Side-chain changes in a minibinder against a CRP-like cAMP-binding protein

The target, from Desulfobaculum: MITLNDLKSVPMLQGLGDEALKKMLPLAHIETYAEDQIIYETNSHAENFYIVRSGKALLEGDLNEDVTVSLAALKPGYLFGWYALLPNSNHTMRARATESSEIIVIPGDGLRMLMDEDHDFGYRLMNRLYMLLKIRLDHRSEQFMKILARHPDLTSGTED

The starting binder: MEKLYEKQFNAMKEEVQDQFIKLAKIFFEIVEKQKEKNKISKEVLKELKKEFAINLLELYAALQ

Co-folded model of the target and the binder:
Amino acid sequence: MITLNDLKSVPMLQGLGDEALKKMLPLAHIETYAEDQIIYETNSHAENFYIVRSGKALLEGDLNEDVTVSLAALKPGYLFGWYALLPNSNHTMRARATESSEIIVIPGDGLRMLMDEDHDFGYRLMNRLYMLLKIRLDHRSEQFMKILARHPDLTSGTED
Amino acid sequence: MEKLYEKQFNAMKEEVQDQFIKLAKIFFEIVEKQKEKNKISKEVLKELKKEFAINLLELYAALQ
Repeated sequence: MITLNDLKSVPMLQGLGDEALKKMLPLAHIETYAEDQIIYETNSHAENFYIVRSGKALLEGDLNEDVTVSLAALKPGYLFGWYALLPNSNHTMRARATESSEIIVIPGDGLRMLMDEDHDFGYRLMNRLYMLLKIRLDHRSEQFMKILARHPDLTSGTED
Repeated sequence: MEKLYEKQFNAMKEEVQDQFIKLAKIFFEIVEKQKEKNKISKEVLKELKKEFAINLLELYAALQ
């Protein structure tokens, strides 16, 4: 049974405040996934917003028929399935549980209805997600710069 | 009629695309400069392009 404390344990959600979390709680439920179970496929309809409560999952992309790459590790507290916030949208990557996992599931149509009914809630949620996006982009950009630094012949200056 | 949260989400998509373009420009400019100096082998370039492509795909994971 999901509780308010389950939502409050997620740092991004905690920043929304108790009133917002109380409105989200009736929309949420917990689903369990077994090791290697697919949470959603690439290009499937984006039905749900997800938060990892326990366990681990991966976001994956296929480079070709034979090569799959891990694009993000989904650890406890990680929010994913963001395209569910848009109507008539699809997930753009596969999500797969890599061990037994408990995931908080929030239907996208329920969240959109709540945002329509309570514009302050919608504004606060989207601002928090935007802040999280910026943090994620900064970290990934730093990783890119580290790759360049691993090849100093690429980043060494011109000969003097 | 586009609702505010839809507009905000689309702005997030643009942010990811803008960062993708910025990093891609940096990579291409550095590679072109090193090619002009003959400081990069074909083997190193192939591996760099592979790592670069994966890191760019990871940018789109930020909005998943």

The binder has two helices. The first runs along a largely helical target surface, from Trp82 and Met126 past Leu133 and Leu137 to Phe144 and Leu154. The second returns past the target's Arg140 and Leu71 and ends beside Thr92 and Met93. Nothing here is measured: structures and binding effects are computational predictions.

Each mutant is compared with the reference, the best design so far, initially the starting binder. Mutated residues always belong to the binder, and the residues they contact to the target.

1. Valine 16 to methionine and alanine 62 to tyrosine alter neighbors of Leu137; Val16 also meets Leu133, and Ala62 meets Arg136. The predicted effect is strongly unfavorable. No reliable complex emerges, perhaps because two larger side chains crowd one patch.

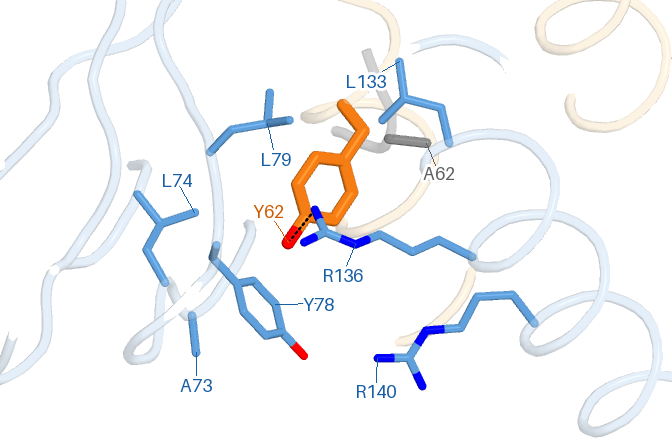
Alanine 62 to tyrosine near Leu133, Arg136 and Arg140, with the old side chain gray, the new one orange and target residues blue. Here and below, any dashes link polar atoms that lie close in one sampled model; the discussion ignores those that don't recur across predictions.

2. Glutamine 8 to isoleucine and leucine 59 to isoleucine accompany alanine 62 to tyrosine. Gln8 rests on Met126, Leu59 grazes Leu137, Arg140 and Ser141, and Ala62 meets Arg136 and Leu137. Swapped into the reference, they severely impair predicted binding. Ile8 keeps Met126, Ile59 meets Arg140, and Tyr62 adds Leu133 and Arg140. However, the binder's Phe9 loses Met126 and its Val16 loses Leu137, suggesting that the ring displaces existing packing.

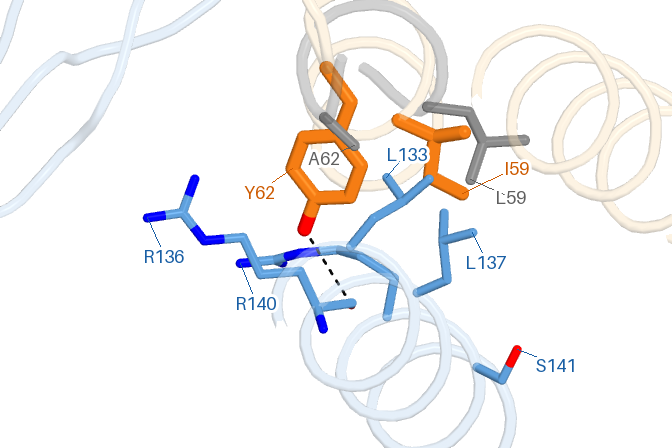
Alanine 62 to tyrosine and leucine 59 to isoleucine, with Leu133, Arg136, Leu137 and Arg140.

3. Glutamine 8 to isoleucine, at Met126, pairs with glutamine 64 to asparagine. The terminal Gln64 touches Leu59 and Met93 and hydrogen-bonds to Thr92 and, backbone to backbone, Gly81 and Trp82. The binder is now predicted to bind much less readily. Ile8 keeps its contact, but Asn64 loses the backbone bonds, so the shorter amide may seat the terminus differently.

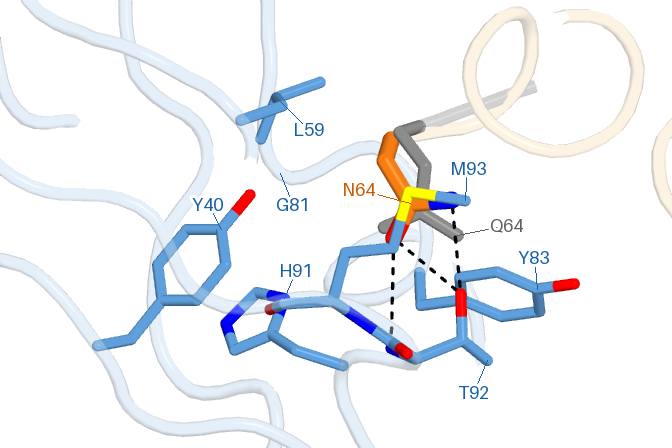
Glutamine 64 to asparagine, with Gly81, Thr92 and Met93.

4. Glutamine 8 to glutamate and leucine 23 to methionine change residues lying against Met126 and against Ser141 and Phe144, respectively. What they do to predicted binding is weaken it greatly. The placement becomes uncertain; a charge beside nonpolar Met126 is one possible cost.

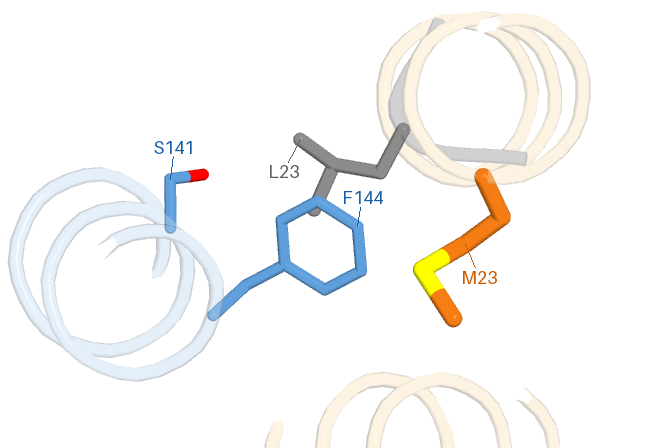
Leucine 23 to methionine, overlaid on the reference pose, with Ser141 and Phe144.

5. Alanine 11 to glutamine, glutamine 19 to tyrosine and glutamine 64 to asparagine come together. Ala11 has no steady partner, Gln19 hydrogen-bonds to Ser141, and Gln64 to Thr92. They make for a far worse predicted binder, with no dependable pose. Asn64 is shared with mutant 3, making it a suspect.

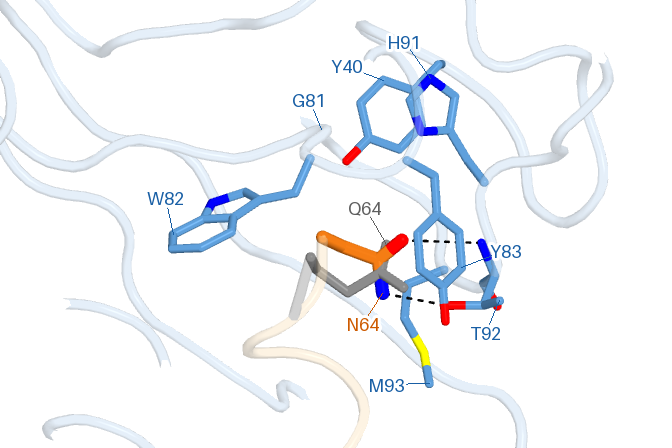
Glutamine 64 to asparagine, with Gly81, Trp82 and Thr92.

6. Lysine 39 to leucine replaces a salt-bridge partner of Glu159, and leucine 63 to valine shortens a residue touching Trp82 and Leu133. The computed result is highly unfavorable. No arrangement is convincing. Leucine cannot pair with a charge, and valine may fall short of the hydrophobic surface.

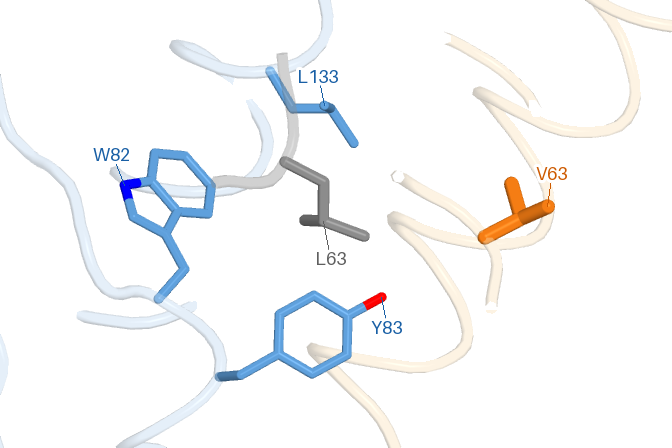
Leucine 63 to valine, overlaid on the reference pose, with Trp82 and Leu133.

7. Isoleucine 26 to leucine and lysine 39 to arginine act where the binder brushes Leu148 and pairs with Glu159. In the reference, they sharply impair modelled binding. The complex is unresolved, and the old contacts do not explain why such conservative changes cost so much.

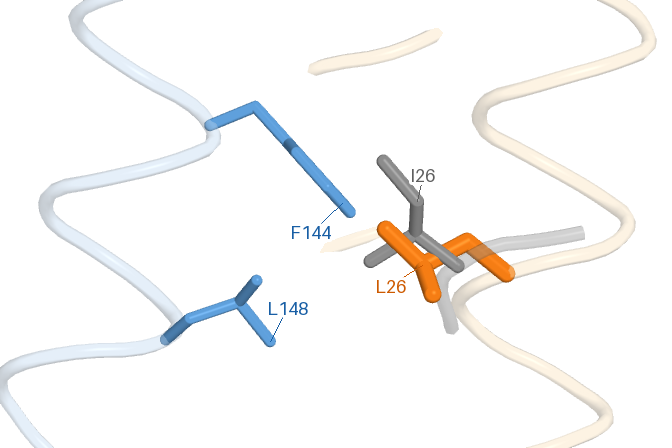
Isoleucine 26 to leucine, with Phe144 and Leu148.

8. This mutant carries tyrosine 5 to phenylalanine, valine 16 to alanine and glutamate 58 to alanine. Tyr5 touches Arg112, Met115 and Met126; Val16 touches Leu133 and Leu137; Glu58 touches Leu71 and bonds to Arg140 through its backbone. The binder is expected to bind far less readily. It finds no clear position, plausibly because every mutation removes interface atoms.

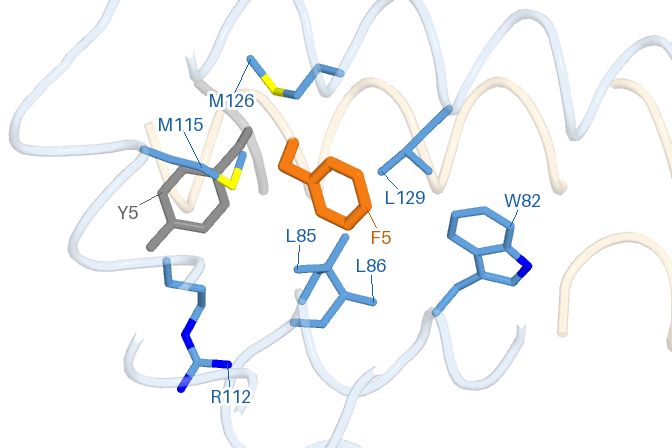
Tyrosine 5 to phenylalanine, with Arg112, Met115 and Met126.

9. Lysine 37 to arginine and phenylalanine 52 to valine change the partners of Thr158 and Phe144, respectively. The predicted effect is to weaken binding substantially. No trustworthy pose remains; valine probably cannot replace the contact between two aromatic rings.

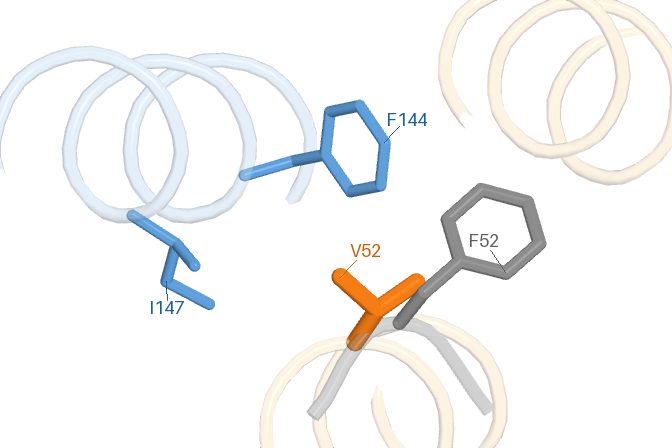
Phenylalanine 52 to valine, with Phe144 and Ile147.

10. Phenylalanine 27 to isoleucine, isoleucine 40 to lysine and leucine 48 to glutamate cluster near the binder's turn. Phe27 skims Phe144 and Leu148, Ile40 skims Leu154, and Leu48 rests on His151 and Leu154. The result is a much poorer predicted binder, with doubtful placement. Charges may suit the nonpolar surface around Leu154 badly.

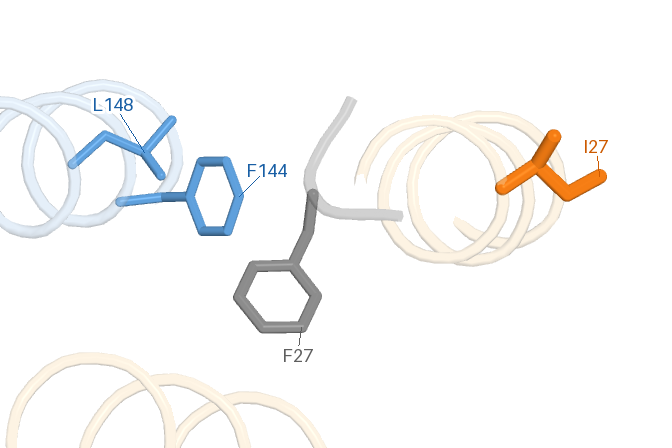
Phenylalanine 27 to isoleucine, overlaid on the reference pose, with Phe144 and Leu148.

11. Lysine 3 to leucine, glutamate 6 to aspartate and glutamine 19 to methionine alter polar residues. Lys3 forms a salt bridge with Asp116, Glu6 lies against Leu86 and Pro87, and Gln19 bonds to Ser141. The prediction is strongly unfavorable and gives no settled complex. Losing the salt bridge may contribute.

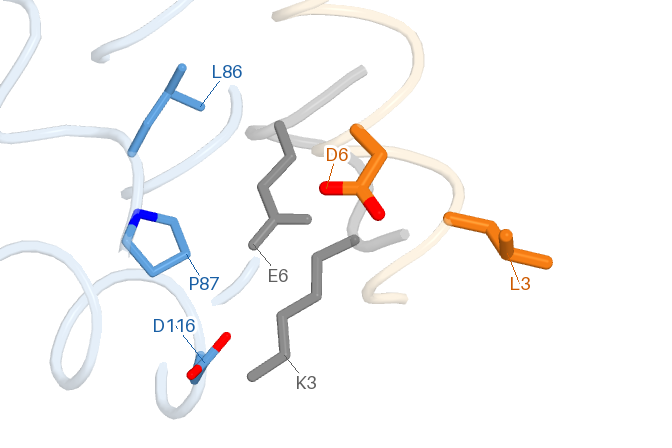
Glutamate 6 to aspartate and lysine 3 to leucine, overlaid on the reference pose, with Leu86, Pro87 and Asp116.

12. Phenylalanine 9 to isoleucine pairs with leucine 57 to glutamine. Phe9 nestles among Trp82, Tyr83, Leu85, Leu86 and Met126, while Leu57 meets Leu71. Placed in the reference, they badly impair computed binding. The pose is unreliable; isoleucine likely underfills the pocket, and glutamine puts a polar group against leucine.

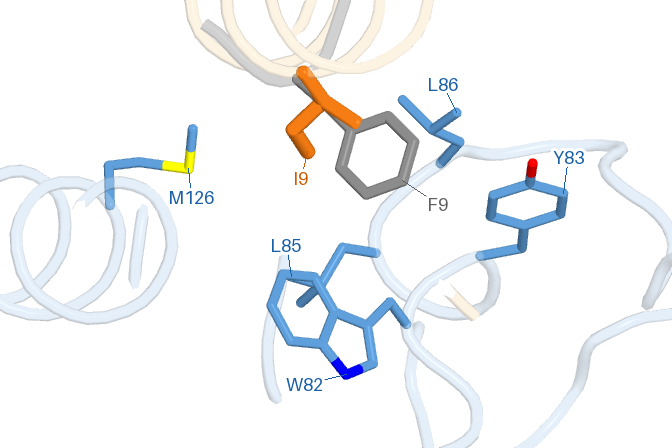
Phenylalanine 9 to isoleucine, with Trp82, Tyr83, Leu85, Leu86 and Met126.

13. Asparagine 55 to leucine and leucine 63 to isoleucine join alanine 62 to tyrosine. Asn55 touches Ile147, Leu63 touches Trp82 and Leu133, and Ala62 touches Arg136 and Leu137. This binder is predicted to bind much less readily, and its position is unclear. Every Tyr62 mutant fares poorly, hinting at limited room, although the mutation never appears alone.

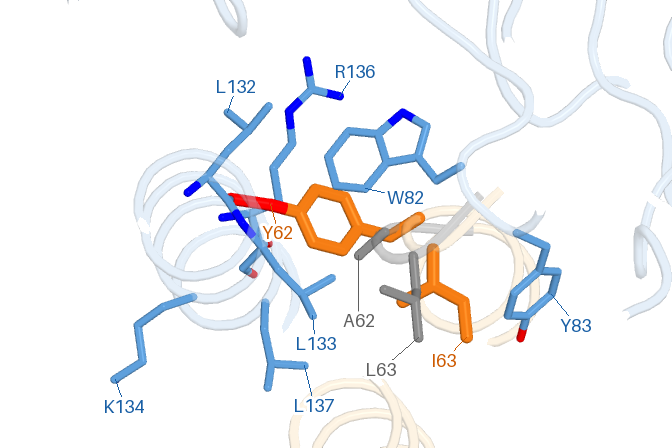
Alanine 62 to tyrosine and leucine 63 to isoleucine, with Trp82, Leu133, Arg136 and Leu137.

14. Glutamate 15 to leucine, glutamine 19 to tyrosine and phenylalanine 52 to tyrosine are combined. Glu15 bonds to Tyr130 and forms a salt bridge with Lys134, Gln19 bonds to Ser141, and Phe52 meets Phe144. What they do to predicted binding is strengthen it, and this mutant becomes the reference. Leu15 lies against Tyr130, Leu133, Lys134 and Leu137. Tyr19 covers Leu137 and hydrogen-bonds to Asp138, while Tyr52 keeps Phe144. Broader nonpolar burial probably outweighs the lost salt bridge, though no single mutation can take the credit.

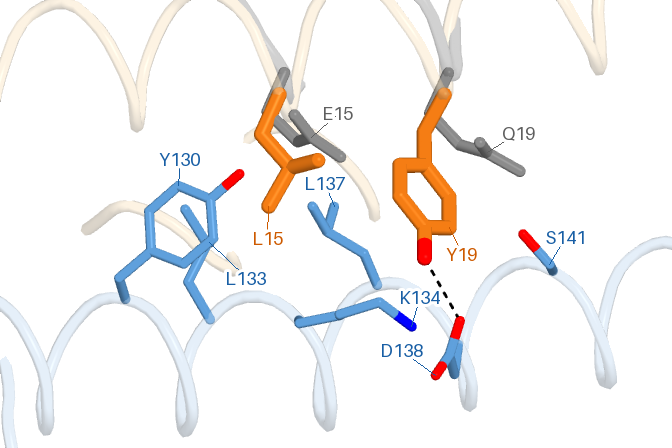
Glutamate 15 to leucine and glutamine 19 to tyrosine, with Tyr130, Leu133, Lys134, Leu137 and Asp138.

15. Next come phenylalanine 27 to tyrosine, isoleucine 30 to leucine and alanine 61 to proline. Phe27 meets Phe144; Ile30 meets Leu148, Leu154 and Thr158; Ala61 meets Leu71 and Met93. They make for a far weaker predicted binder with no well-defined pose. Proline lacks a backbone amide hydrogen and may distort the second helix.

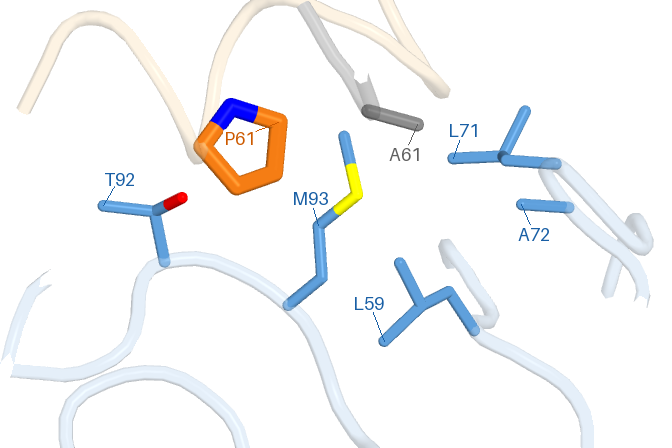
Alanine 61 to proline, overlaid on the reference pose, with Leu71 and Met93.

16. Lysine 3 to proline, leucine 59 to isoleucine and glutamine 64 to asparagine change residues at Asp116, Leu137 and the Gly81, Trp82 and Thr92 site, respectively. The modelled effect is very unfavorable. Pro3 gives up the salt bridge, and Ile59 adds Arg140. Asn64 trades the Gly81 and Trp82 backbone bonds for bonds to the Thr92 and Met93 backbone. Disturbing both ends of the binder may explain the decline.

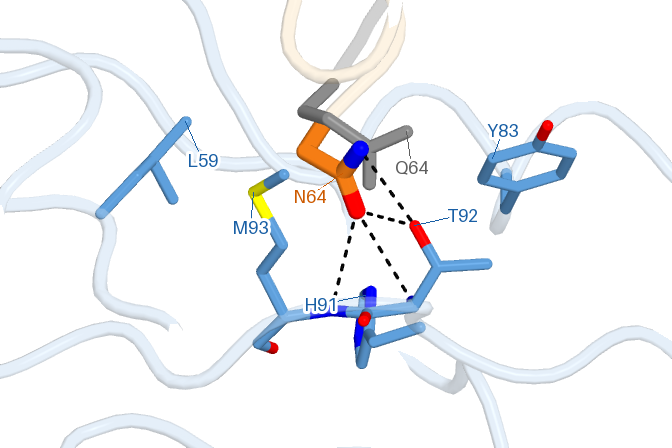
Glutamine 64 to asparagine, with Leu59, Thr92 and Met93.

17. Glutamine 8 to arginine comes with lysine 33 to arginine and isoleucine 54 to phenylalanine. Gln8 now bonds to Asn127 and the Tyr123 backbone and touches Met126; Lys33 grazes Thr158, and Ile54 grazes Leu71. Swapped in, they greatly impair predicted binding. No credible complex forms, and arginine may be too long to preserve glutamine's bonds.

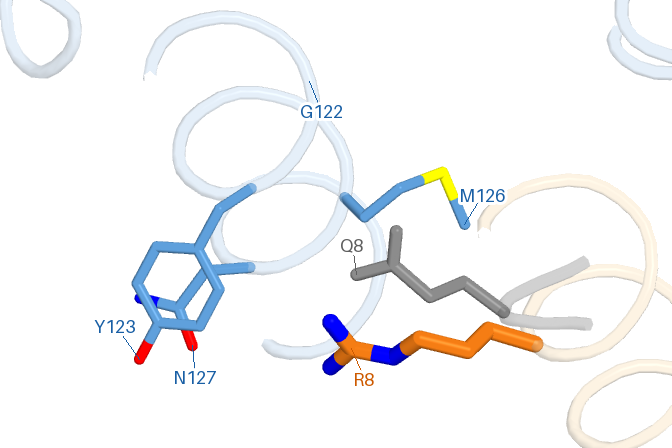
Glutamine 8 to arginine, with Tyr123, Met126 and Asn127.

18. Alanine 11 to glutamine and glutamate 58 to lysine change residues that brush Tyr130 and rest on Leu71, respectively. The binder is now predicted to bind more readily, and both mutations are kept. Gln11 remains peripheral. Lys58 keeps Leu71, and its backbone regains the starting binder's bond to Arg140. Elsewhere, the binder's Ile26, Phe27 and Ile54 gain contacts with Met145, Leu148 and Leu63, respectively. A subtle reseating may be responsible, since neither new side chain gains a partner.

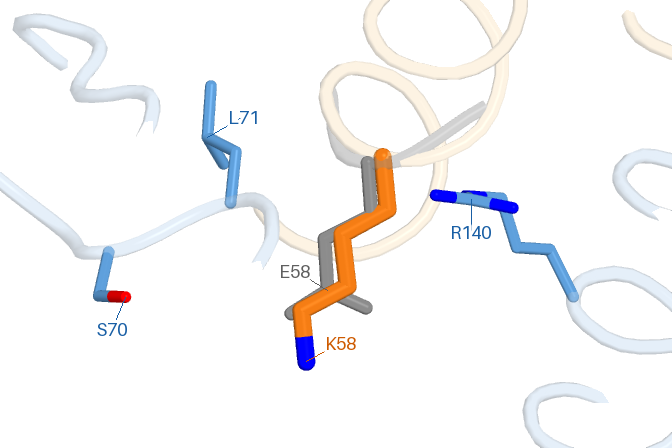
Glutamate 58 to lysine, with Ser70, Leu71 and Arg140.

The best design is mutant 18, carrying Gln11, Leu15, Tyr19, Tyr52 and Lys58: MEKLYEKQFNQMKELVQDYFIKLAKIFFEIVEKQKEKNKISKEVLKELKKEYAINLLKLYAALQ

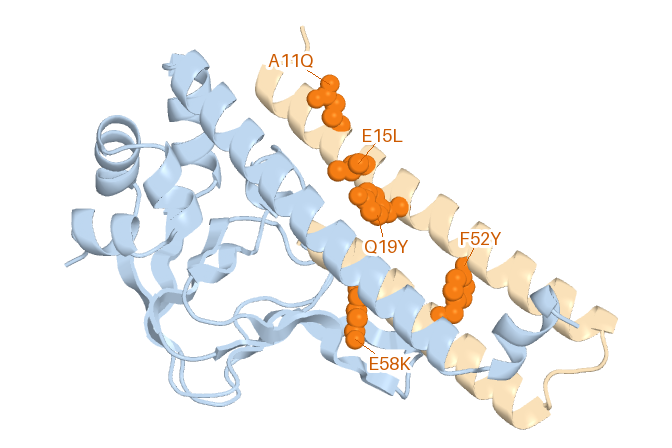
The final complex, with the target pale blue, the binder pale orange and side chains differing from the start as orange spheres.

The predictions favor continuous nonpolar packing along the target's helices. On the binder, that means aromatic Tyr5 and Phe9 near the target's Met126 and Trp82, and aliphatic Met12, Leu15, Val16 and Leu63 around its Leu133. Binder Tyr19 covers the target's Leu137 while bonding to Asp138. An aromatic ring at binder position 52 meets the target's Phe144, and binder Ile30 and Leu48 cover its Leu154.

The favored designs also keep small alanines at 61 and 62, lysine at 3 for the target's Asp116, and glutamines at 8 and 64 for hydrogen bonding. The predictions discourage bulk at 62, proline in the second helix, asparagine at 64, smaller packing residues and charges near the target's Leu154. Because every mutant combines mutations, each of these preferences remains an inference.